The target is small ribosomal subunit protein bS6 from an Omnitrophica bacterium.

Target sequence: MPAYEAMIIFRPGLGEEEQKARVSEVENILKENQAALQSSQVFGKRRLAYEINKYKEGLYYLINFSASGGAAVSRLKAACNINENVLRVLVVKKEAKSG

Starting minibinder: GLSEDEEEEVKLFILQLLDAMGSSKILRDNAEMLREELKKPSIRRMFKKHGVDVDFSSKSWFKQFIKGFKKNAKSLLKDLGIKPDEDFDFDDDD

A model of the two together, with the target as the first chain:
């Protein structure tokens, strides 16, 4: 199965507990769409490369998953786009691991 | 080399650039924030390693950066373990 990495940036006003809840929602979307979660990493508040909706900082979350076809990626993007707590979502395909 | 925190910061920055490459206007409107990030030693070193060496004192630094990044993005992405997407299309309005 192809491997992907999603970068999700939440608005900076979320506390750690609230951010973890929002991350769980994202992970459930992936699981419900036949993606296998490989890992996830929560970052603290960091500067953005560019301003989004007047925010200059955001709460970063990286999630690695594998999925066949494009459904999991499309569903994740759609859910993030309607989520008021998400400033940005980007999904990229990862290089295959040697082995 | 880069620490784990530095590698993560470089990755997050490059991913945001990829997200914005559909319109350089977004990056141009935020040039000062971009300049601050690009001055970080870890980010400058990674970009310079891949042929993107930005002269921040130049009045054309932004255009040089955008063109250099577009030209060298695949090399940067491979170093980060990200597969360059052949369907990836850069919008260059200028």
């Amino acid at each position: 199965m192809p491997a992907y990495e999603a970068m999700i940036i939440f608005r900076p006003g979320l506390g750690e507990e609230e951010q973890k809840a929002r991350v769980s929602e994202v992970e459930n979307i992936l699981k419900e769409n036949q993606a296998a979660l490989q890992s996830s990493q929560v970052f603290g508040k960091r500067r953005l490369a560019y301003e989004i909706n007047k925010y200059k900082e955001g709460l970063y979350y990286l999630i690695n998953f594998s999925a066949s076809g494009g459904a999991a990626v499309s569903r994740l993007k759609a859910a993030c786009n309607i989520n008021e707590n998400v400033l940005r979502v980007l999904v990229v395909k990862k290089e295959a691991k040697s082995g | 080399g880069l620490s784990e925190d530095e590698e993560e910061e470089v990755k997050l920055f490059i991913l945001q650039l990829l997200d914005a490459m559909g319109s350089s206007k977004i990056l141009r409107d935020n040039a000062e924030m971009l300049r601050e990030e690009l001055k970080k030693p870890s980010i400058r070193r990674m970009f310079k390693k891949h042929g993107v060496d930005v002269d921040f004192s130049s009045k054309s630094w932004f255009k040089q950066f955008i063109k250099g990044f577009k030209k060298n993005a695949k090399s940067l992405l491979k170093d980060l373990g990200i597969k360059p997407d052949e369907d990836f299309d850069f919008d260059d309005d200028d």

Every structure and effect on binding here is a computed and presumably reasonable guess, not a measurement.

Q: In the binder, helix 1's D19 bonds with target Y50 and R88, while loop residues I82 and K83 touch target V92 and K93, respectively. D19M/I82L/K83S would impair recognition. True?

A: Not true; predicted recognition improves, making this mutant the current lead. M19 nestles among target M7, I9, R88, V89 and L90, L82 adds target K94, and S83 keeps the backbone hydrogen bond to target K93. Covering a greasy patch and removing repulsion between lysines may both help.

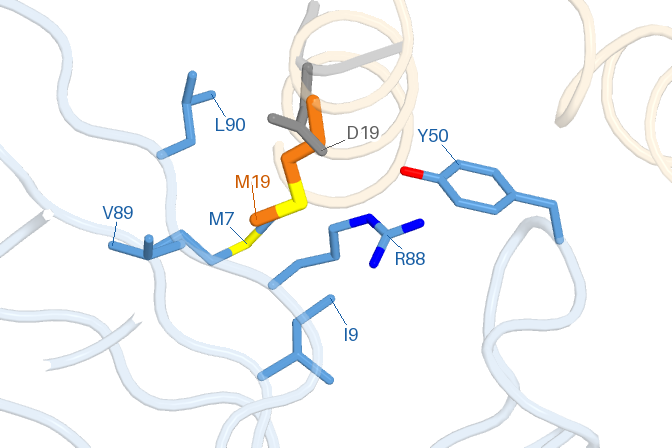
D19M is shown near target M7, Y50, R88 and L90, with the old side chain gray, the new one orange and target residues blue. Dashes in these pictures mark polar contacts in a single prediction; the text follows the consensus of the predictions, so the two can differ.

Q: Helix 1's L12 touches target R46 and Y60, S83 bonds to target K93, and loop residue F88 rests on target L90. Would L12M/S83A/F88N hurt the binder's grip?

A: Yes, predicted binding weakens greatly. M12 adds target M7 and F43, and A83 keeps the backbone bond, but N88 leaves target L90. Losing that aromatic cover may contribute.

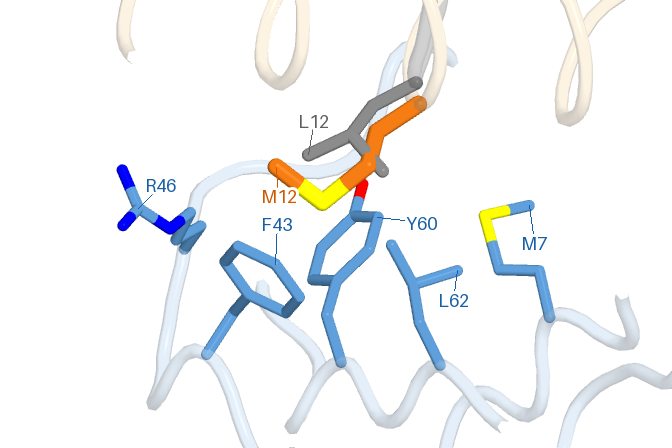
L12M is shown with target M7, F43, R46 and Y60.

Q: Helix 1's L15 meets target M7 and L90; helix 2's N30 touches target Y50 and bonds to target E51's backbone. Is binding preserved, improved or reduced following L15K/N30D?

A: Sharply reduced, in a prediction that finds no reliable binding arrangement. Placing lysine's charge against a hydrophobic patch is a plausible cost, though there are no contacts to confirm it.

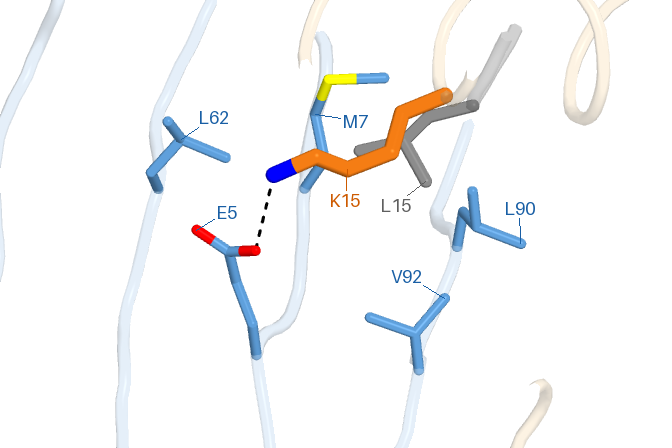
L15K is shown with target M7, L90 and V92.

Q: Binder H50 in helix 3 and K67 in helix 4 make no lasting target contact. Would H50N/K67R be preferred over the current lead?

A: Yes, it is predicted to bind better, and both swaps carry forward. Neither new residue steadily engages the target, so the contacts do not explain the gain.

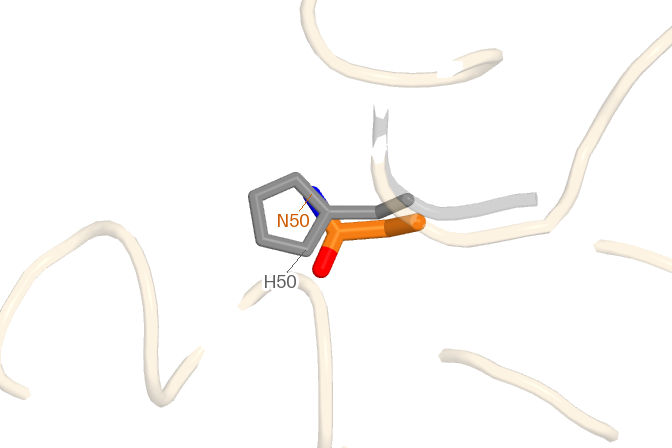
The binder's H50N is shown with no target residue close enough to draw.

Q: N30 still meets target Y50 and E51, while L34, also in helix 2, grazes target A49. Is N30D/L34Q a stronger binder?

A: No, it is predicted to be weaker. Both new residues touch target Y50, and D30 forms a salt bridge with target R88, but the bond to target E51's backbone disappears. The new pairing may not repay that loss.

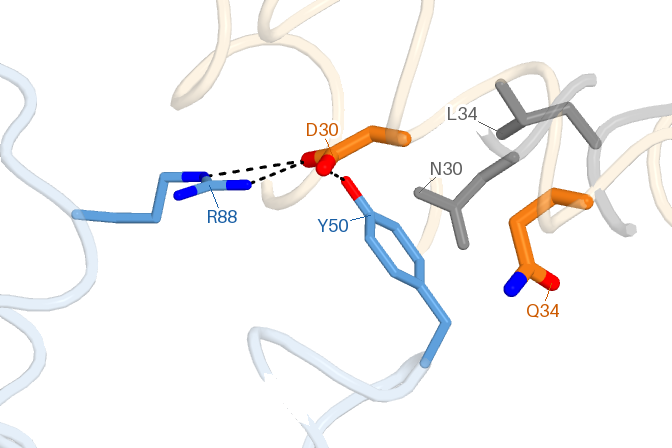
N30D/L34Q is shown near target Y50 and R88, with the old binder overlaid on the new pose.

Q: L34 skims target A49, and loop residue D85 pairs with target K77. Claim: L34V/D85V and the current lead bind about equally. True or false?

A: False; the mutant binds better in the prediction and becomes the current lead. V34 remains marginal, whereas V85 settles against target Y4, V91 and V92. Hydrophobic contact with these strands seems worth more than the old salt bridge, although neither swap is tested alone.

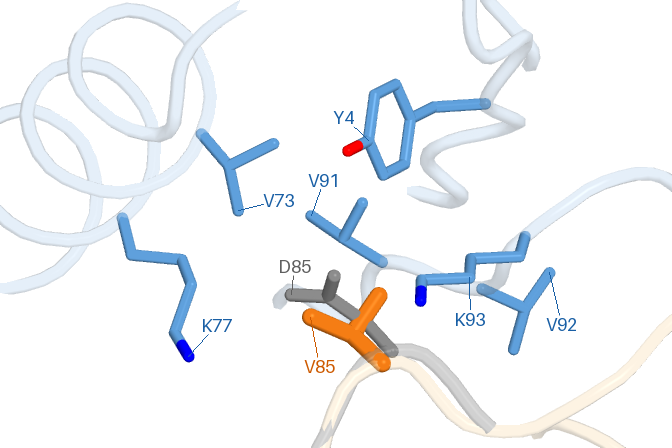
D85V is shown with target Y4, K77, V91 and V92.

Q: Binder L15 and M19 share target M7 and L90. L15V/M19F would impair recognition. True?

A: True, predicted recognition suffers badly. V15 retains both partners, but F19 touches only target R88. A rigid ring probably cannot follow the surface as flexible methionine does.

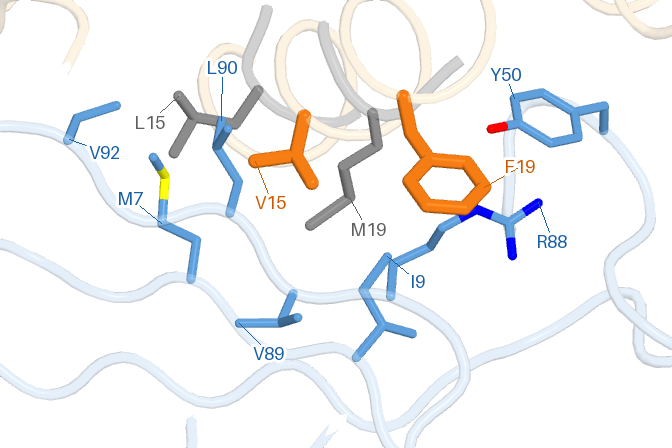
L15V/M19F is shown with target M7, I9, R88 and L90.

Q: L12 now leans on target Y60, and helix 2's L27 on target Y50. Would L12F/L27R hurt the binder's grip?

A: Yes, binding is expected to be far weaker. F12 adds target M7, F43 and R46, while R27 only brushes target Y50 and E51. Binder F13 and Q16 lose contacts, suggesting that extra bulk disturbs helix 1's fit.

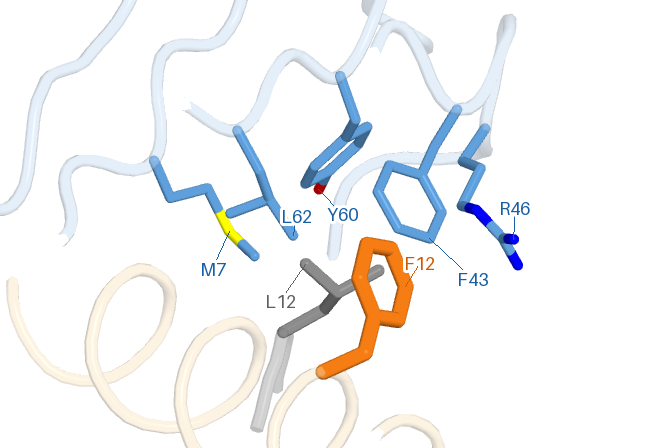
L12F is shown with target M7, F43, R46 and Y60.

Q: L12 touches target Y60, and helix 1's Q16 hydrogen-bonds with target A49, Y50 and Y60. Is binding preserved, improved or reduced following L12A/Q16R?

A: Predicted binding is greatly reduced, and no convincing complex emerges. Arginine may be too long for glutamine's bonding network, while alanine offers less hydrophobic surface than leucine.

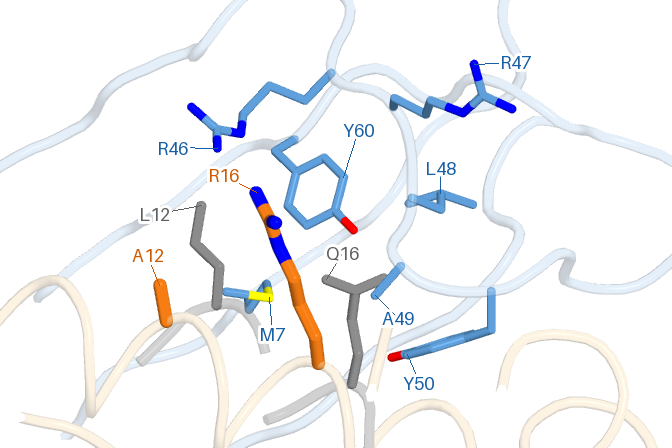
L12A/Q16R is shown with target R46, A49, Y50 and Y60.

Q: Q16 holds that same network, and loop residue P84 grazes target K93. Would Q16E/P84L be preferred over the current lead?

A: Yes, its computed binding is better, and it takes over as the current lead. E16 keeps the hydrogen bonds and adds target L48, L84 stays peripheral, and binder D87 pairs with target K77. Glutamate has glutamine's reach and may accept those bonds more strongly, though L84 could also contribute.

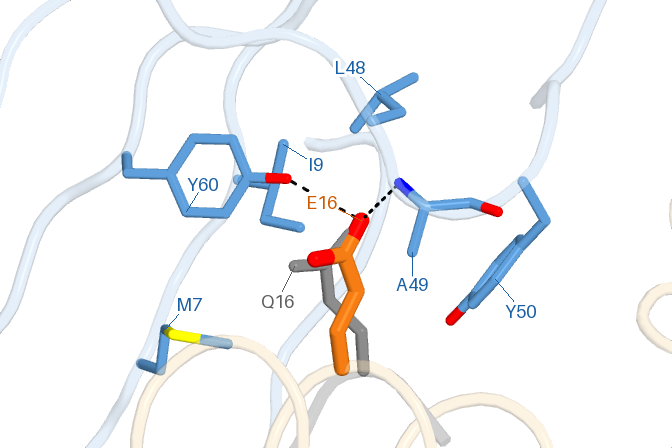
Q16E is shown with target L48, A49, Y50 and Y60.

Q: The binder's S23, in a loop, and D79, in helix 4, have no regular target partners. Is S23M/D79E a stronger binder?

A: No, it is predicted to be much weaker. M23 and E79 merely skim target R88 and K97, respectively. E16 loses target I9 and binder M33 loses target Y50, but the contacts hardly explain so large a drop.

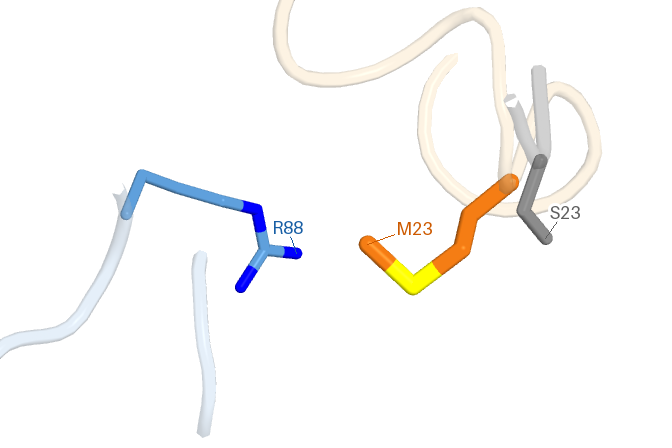
S23M is shown with target R88.

Q: L12 now meets target R46 and L62, and helix 2's M33 covers target A49 and Y50. Claim: L12Y/M33V and the current lead bind about equally. True or false?

A: False; modelled binding is far worse. Y12 trades target L62 for M7 and F43, and V33 keeps only target A49. The ring may crowd its site while valine falls short of target Y50.

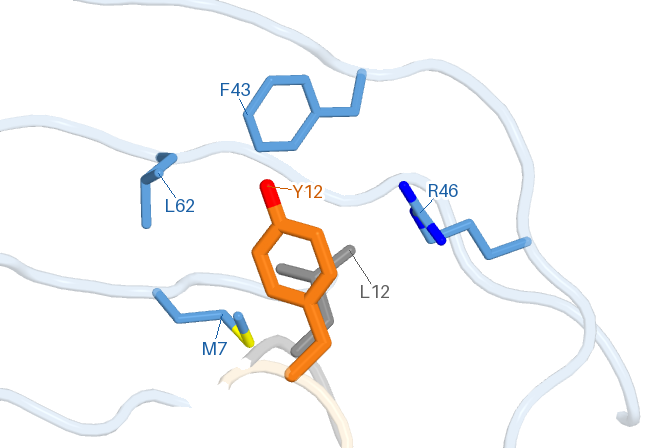
L12Y is shown with target M7, F43, R46 and L62.

Q: E16 bonds with target A49, Y50 and Y60, and M33 lies against the first two. E16Y/M33L would impair recognition. True?

A: True, and severely so in the prediction. The binder shifts, with Y16 against target I52, E57 and Y60, and L33 against target E51 and I52. Glutamate's hydrogen bonds vanish, probably because tyrosine cannot fit the same space.

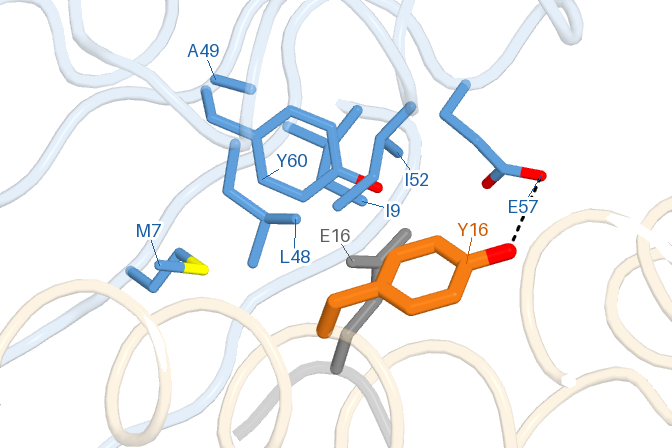
E16Y is shown with target A49, I52, E57 and Y60.

Q: L12 touches target R46 and L62, L15 target M7, L90 and V92, and M33 target A49 and Y50. Would L12I/L15T/M33F hurt the binder's grip?

A: Yes, predicted binding falls steeply. I12 exchanges target L62 for F43, T15 loses target V92, and F33 exchanges target Y50 for R47. Isoleucine and threonine branch close to the backbone and may suit this helix less well than leucine.

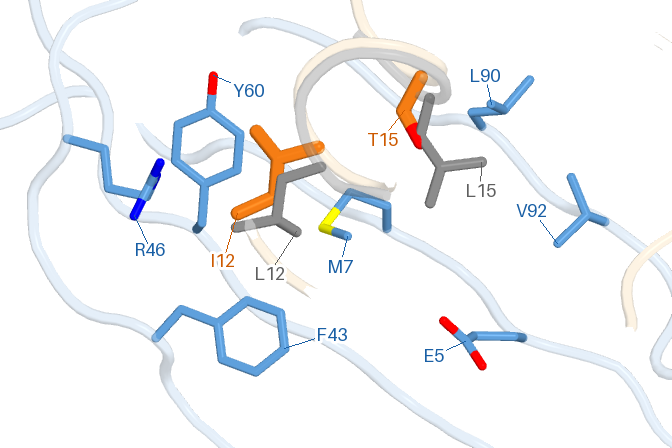
L12I/L15T is shown with target M7, F43, L90 and V92.

Q: E16 touches target I9 and L48 alongside its hydrogen bonds, and loop residue D87 pairs with target K77. Is binding preserved, improved or reduced following E16N/D87N?

A: Much reduced, as modelled. N16 still bonds with target Y50 and Y60 but loses target I9, L48 and the A49 backbone bond, while N87 gives up the salt bridge. Shorter reach at 16 and the lost charges could both matter.

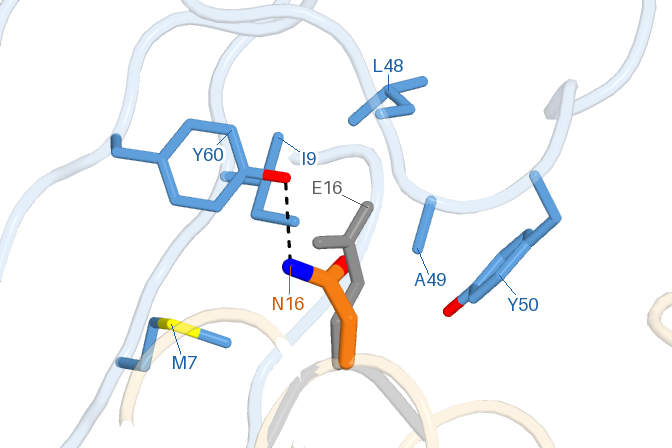
E16N is shown with target I9, A49, Y50 and Y60.

Q: Helix 1's A20 and helix 2's I26 both press against target Y50. Would A20P/I26A be preferred over the current lead?

A: No, the current lead is predicted to bind far better. P20 keeps its contact, but A26 scarcely reaches the tyrosine, and binder E16 and M33 no longer lie against it. Proline may distort the helix while alanine leaves a gap.

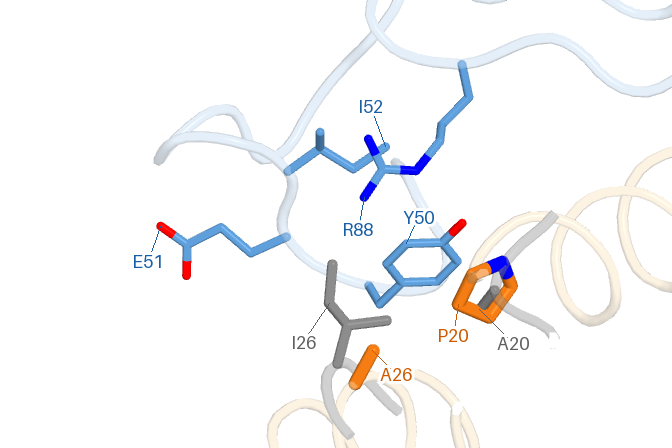
A20P/I26A is shown with target Y50, E51 and I52.

Q: V34 lightly touches target A49, and L82 sits against target V92 and K94. Is V34F/L82D a stronger binder?

A: No, it is predicted to be far weaker, with no dependable placement on the target. Aspartate likely suits leucine's hydrophobic seat poorly, and phenylalanine may crowd helix 2, but these effects cannot be separated.

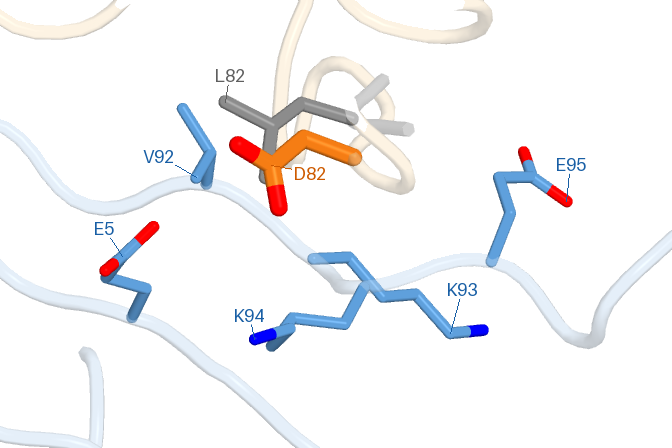
L82D is shown with target V92, K93 and K94.

Q: Helix 1's K11 pairs with target E5, L12 meets target R46 and L62, and N30 holds target Y50 and E51. Claim: K11I/L12A/N30Y and the current lead bind about equally. True or false?

A: False; computed binding is much worse. The binder repositions, with I11 grazing target E5, A12 on target F43 and Y30 on target A49. Losing both the salt bridge and the bond to target E51 may loosen its alignment.

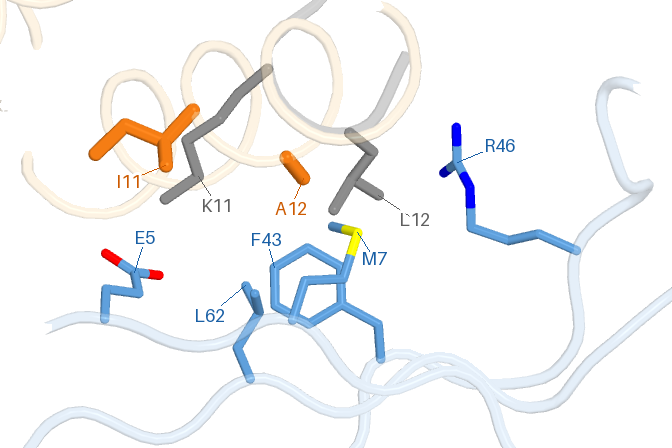
K11I/L12A is shown with target E5, F43, R46 and L62.

Q: I26 rests on target Y50, and D87 pairs with target K77. I26Y/D87E would impair recognition. True?

A: True, predicted recognition is greatly impaired. Y26 still meets target Y50, E87 disengages, and binder E86 takes over target K77. E16 loses target I9 and L48, hinting that the larger ring disturbs the neighbouring fit.

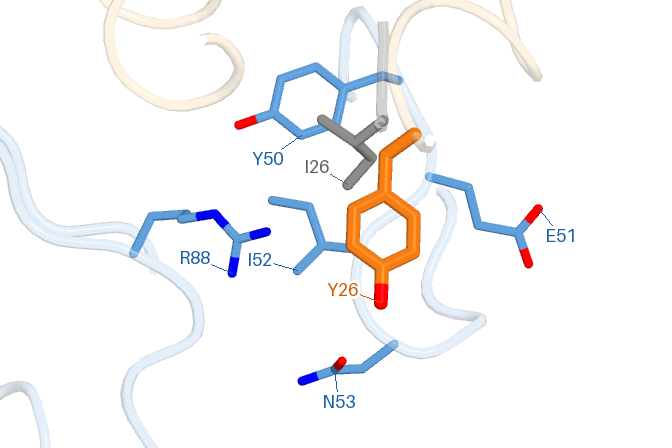
I26Y is shown with target Y50, E51 and I52.

The best design overall is the Q16E/P84L mutant, which also carries D19M/I82L/K83S, H50N/K67R and L34V/D85V. It is predicted to bind far better than the start, with a confidently modelled interface.

Final sequence: GLSEDEEEEVKLFILELLMAMGSSKILRDNAEMVREELKKPSIRRMFKKNGVDVDFSSKSWFKQFIRGFKKNAKSLLKDLGLSLVEDFDFDDDD

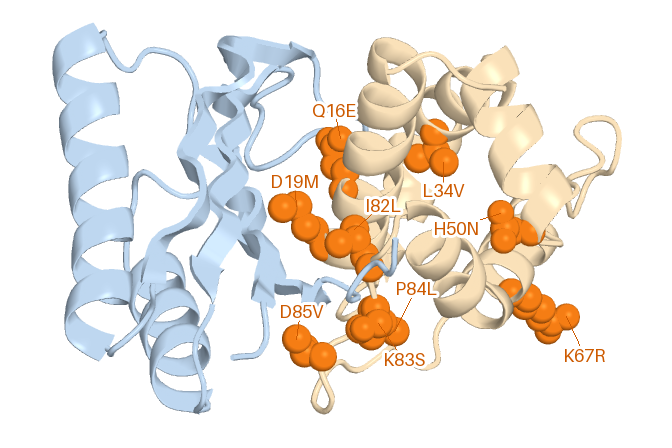
The final complex is shown with the target pale blue, the binder pale orange and side chains that differ from the start as orange spheres.

The predictions favor a binder that covers the target's strands with well-fitted hydrophobic side chains: L15 and flexible M19 over target M7 and L90, and L82 and V85 around target V92. Against the target's A49 and Y50 loop, they favor glutamate's reach and hydrogen bonds at binder position 16, with A20, I26, L27, N30 and M33 surrounding the tyrosine. At the edges, binder K11 and D87 complement target E5 and K77, and small, neutral S83 bonds to target K93's backbone.

Because the swaps come in groups, the warnings are tentative. The predictions disfavor mutants that replace binder L12, put polar residues at 15 or 82, place rings at 16 or 19, lengthen or shorten the side chain at 16, or give up N30's bond to the target backbone.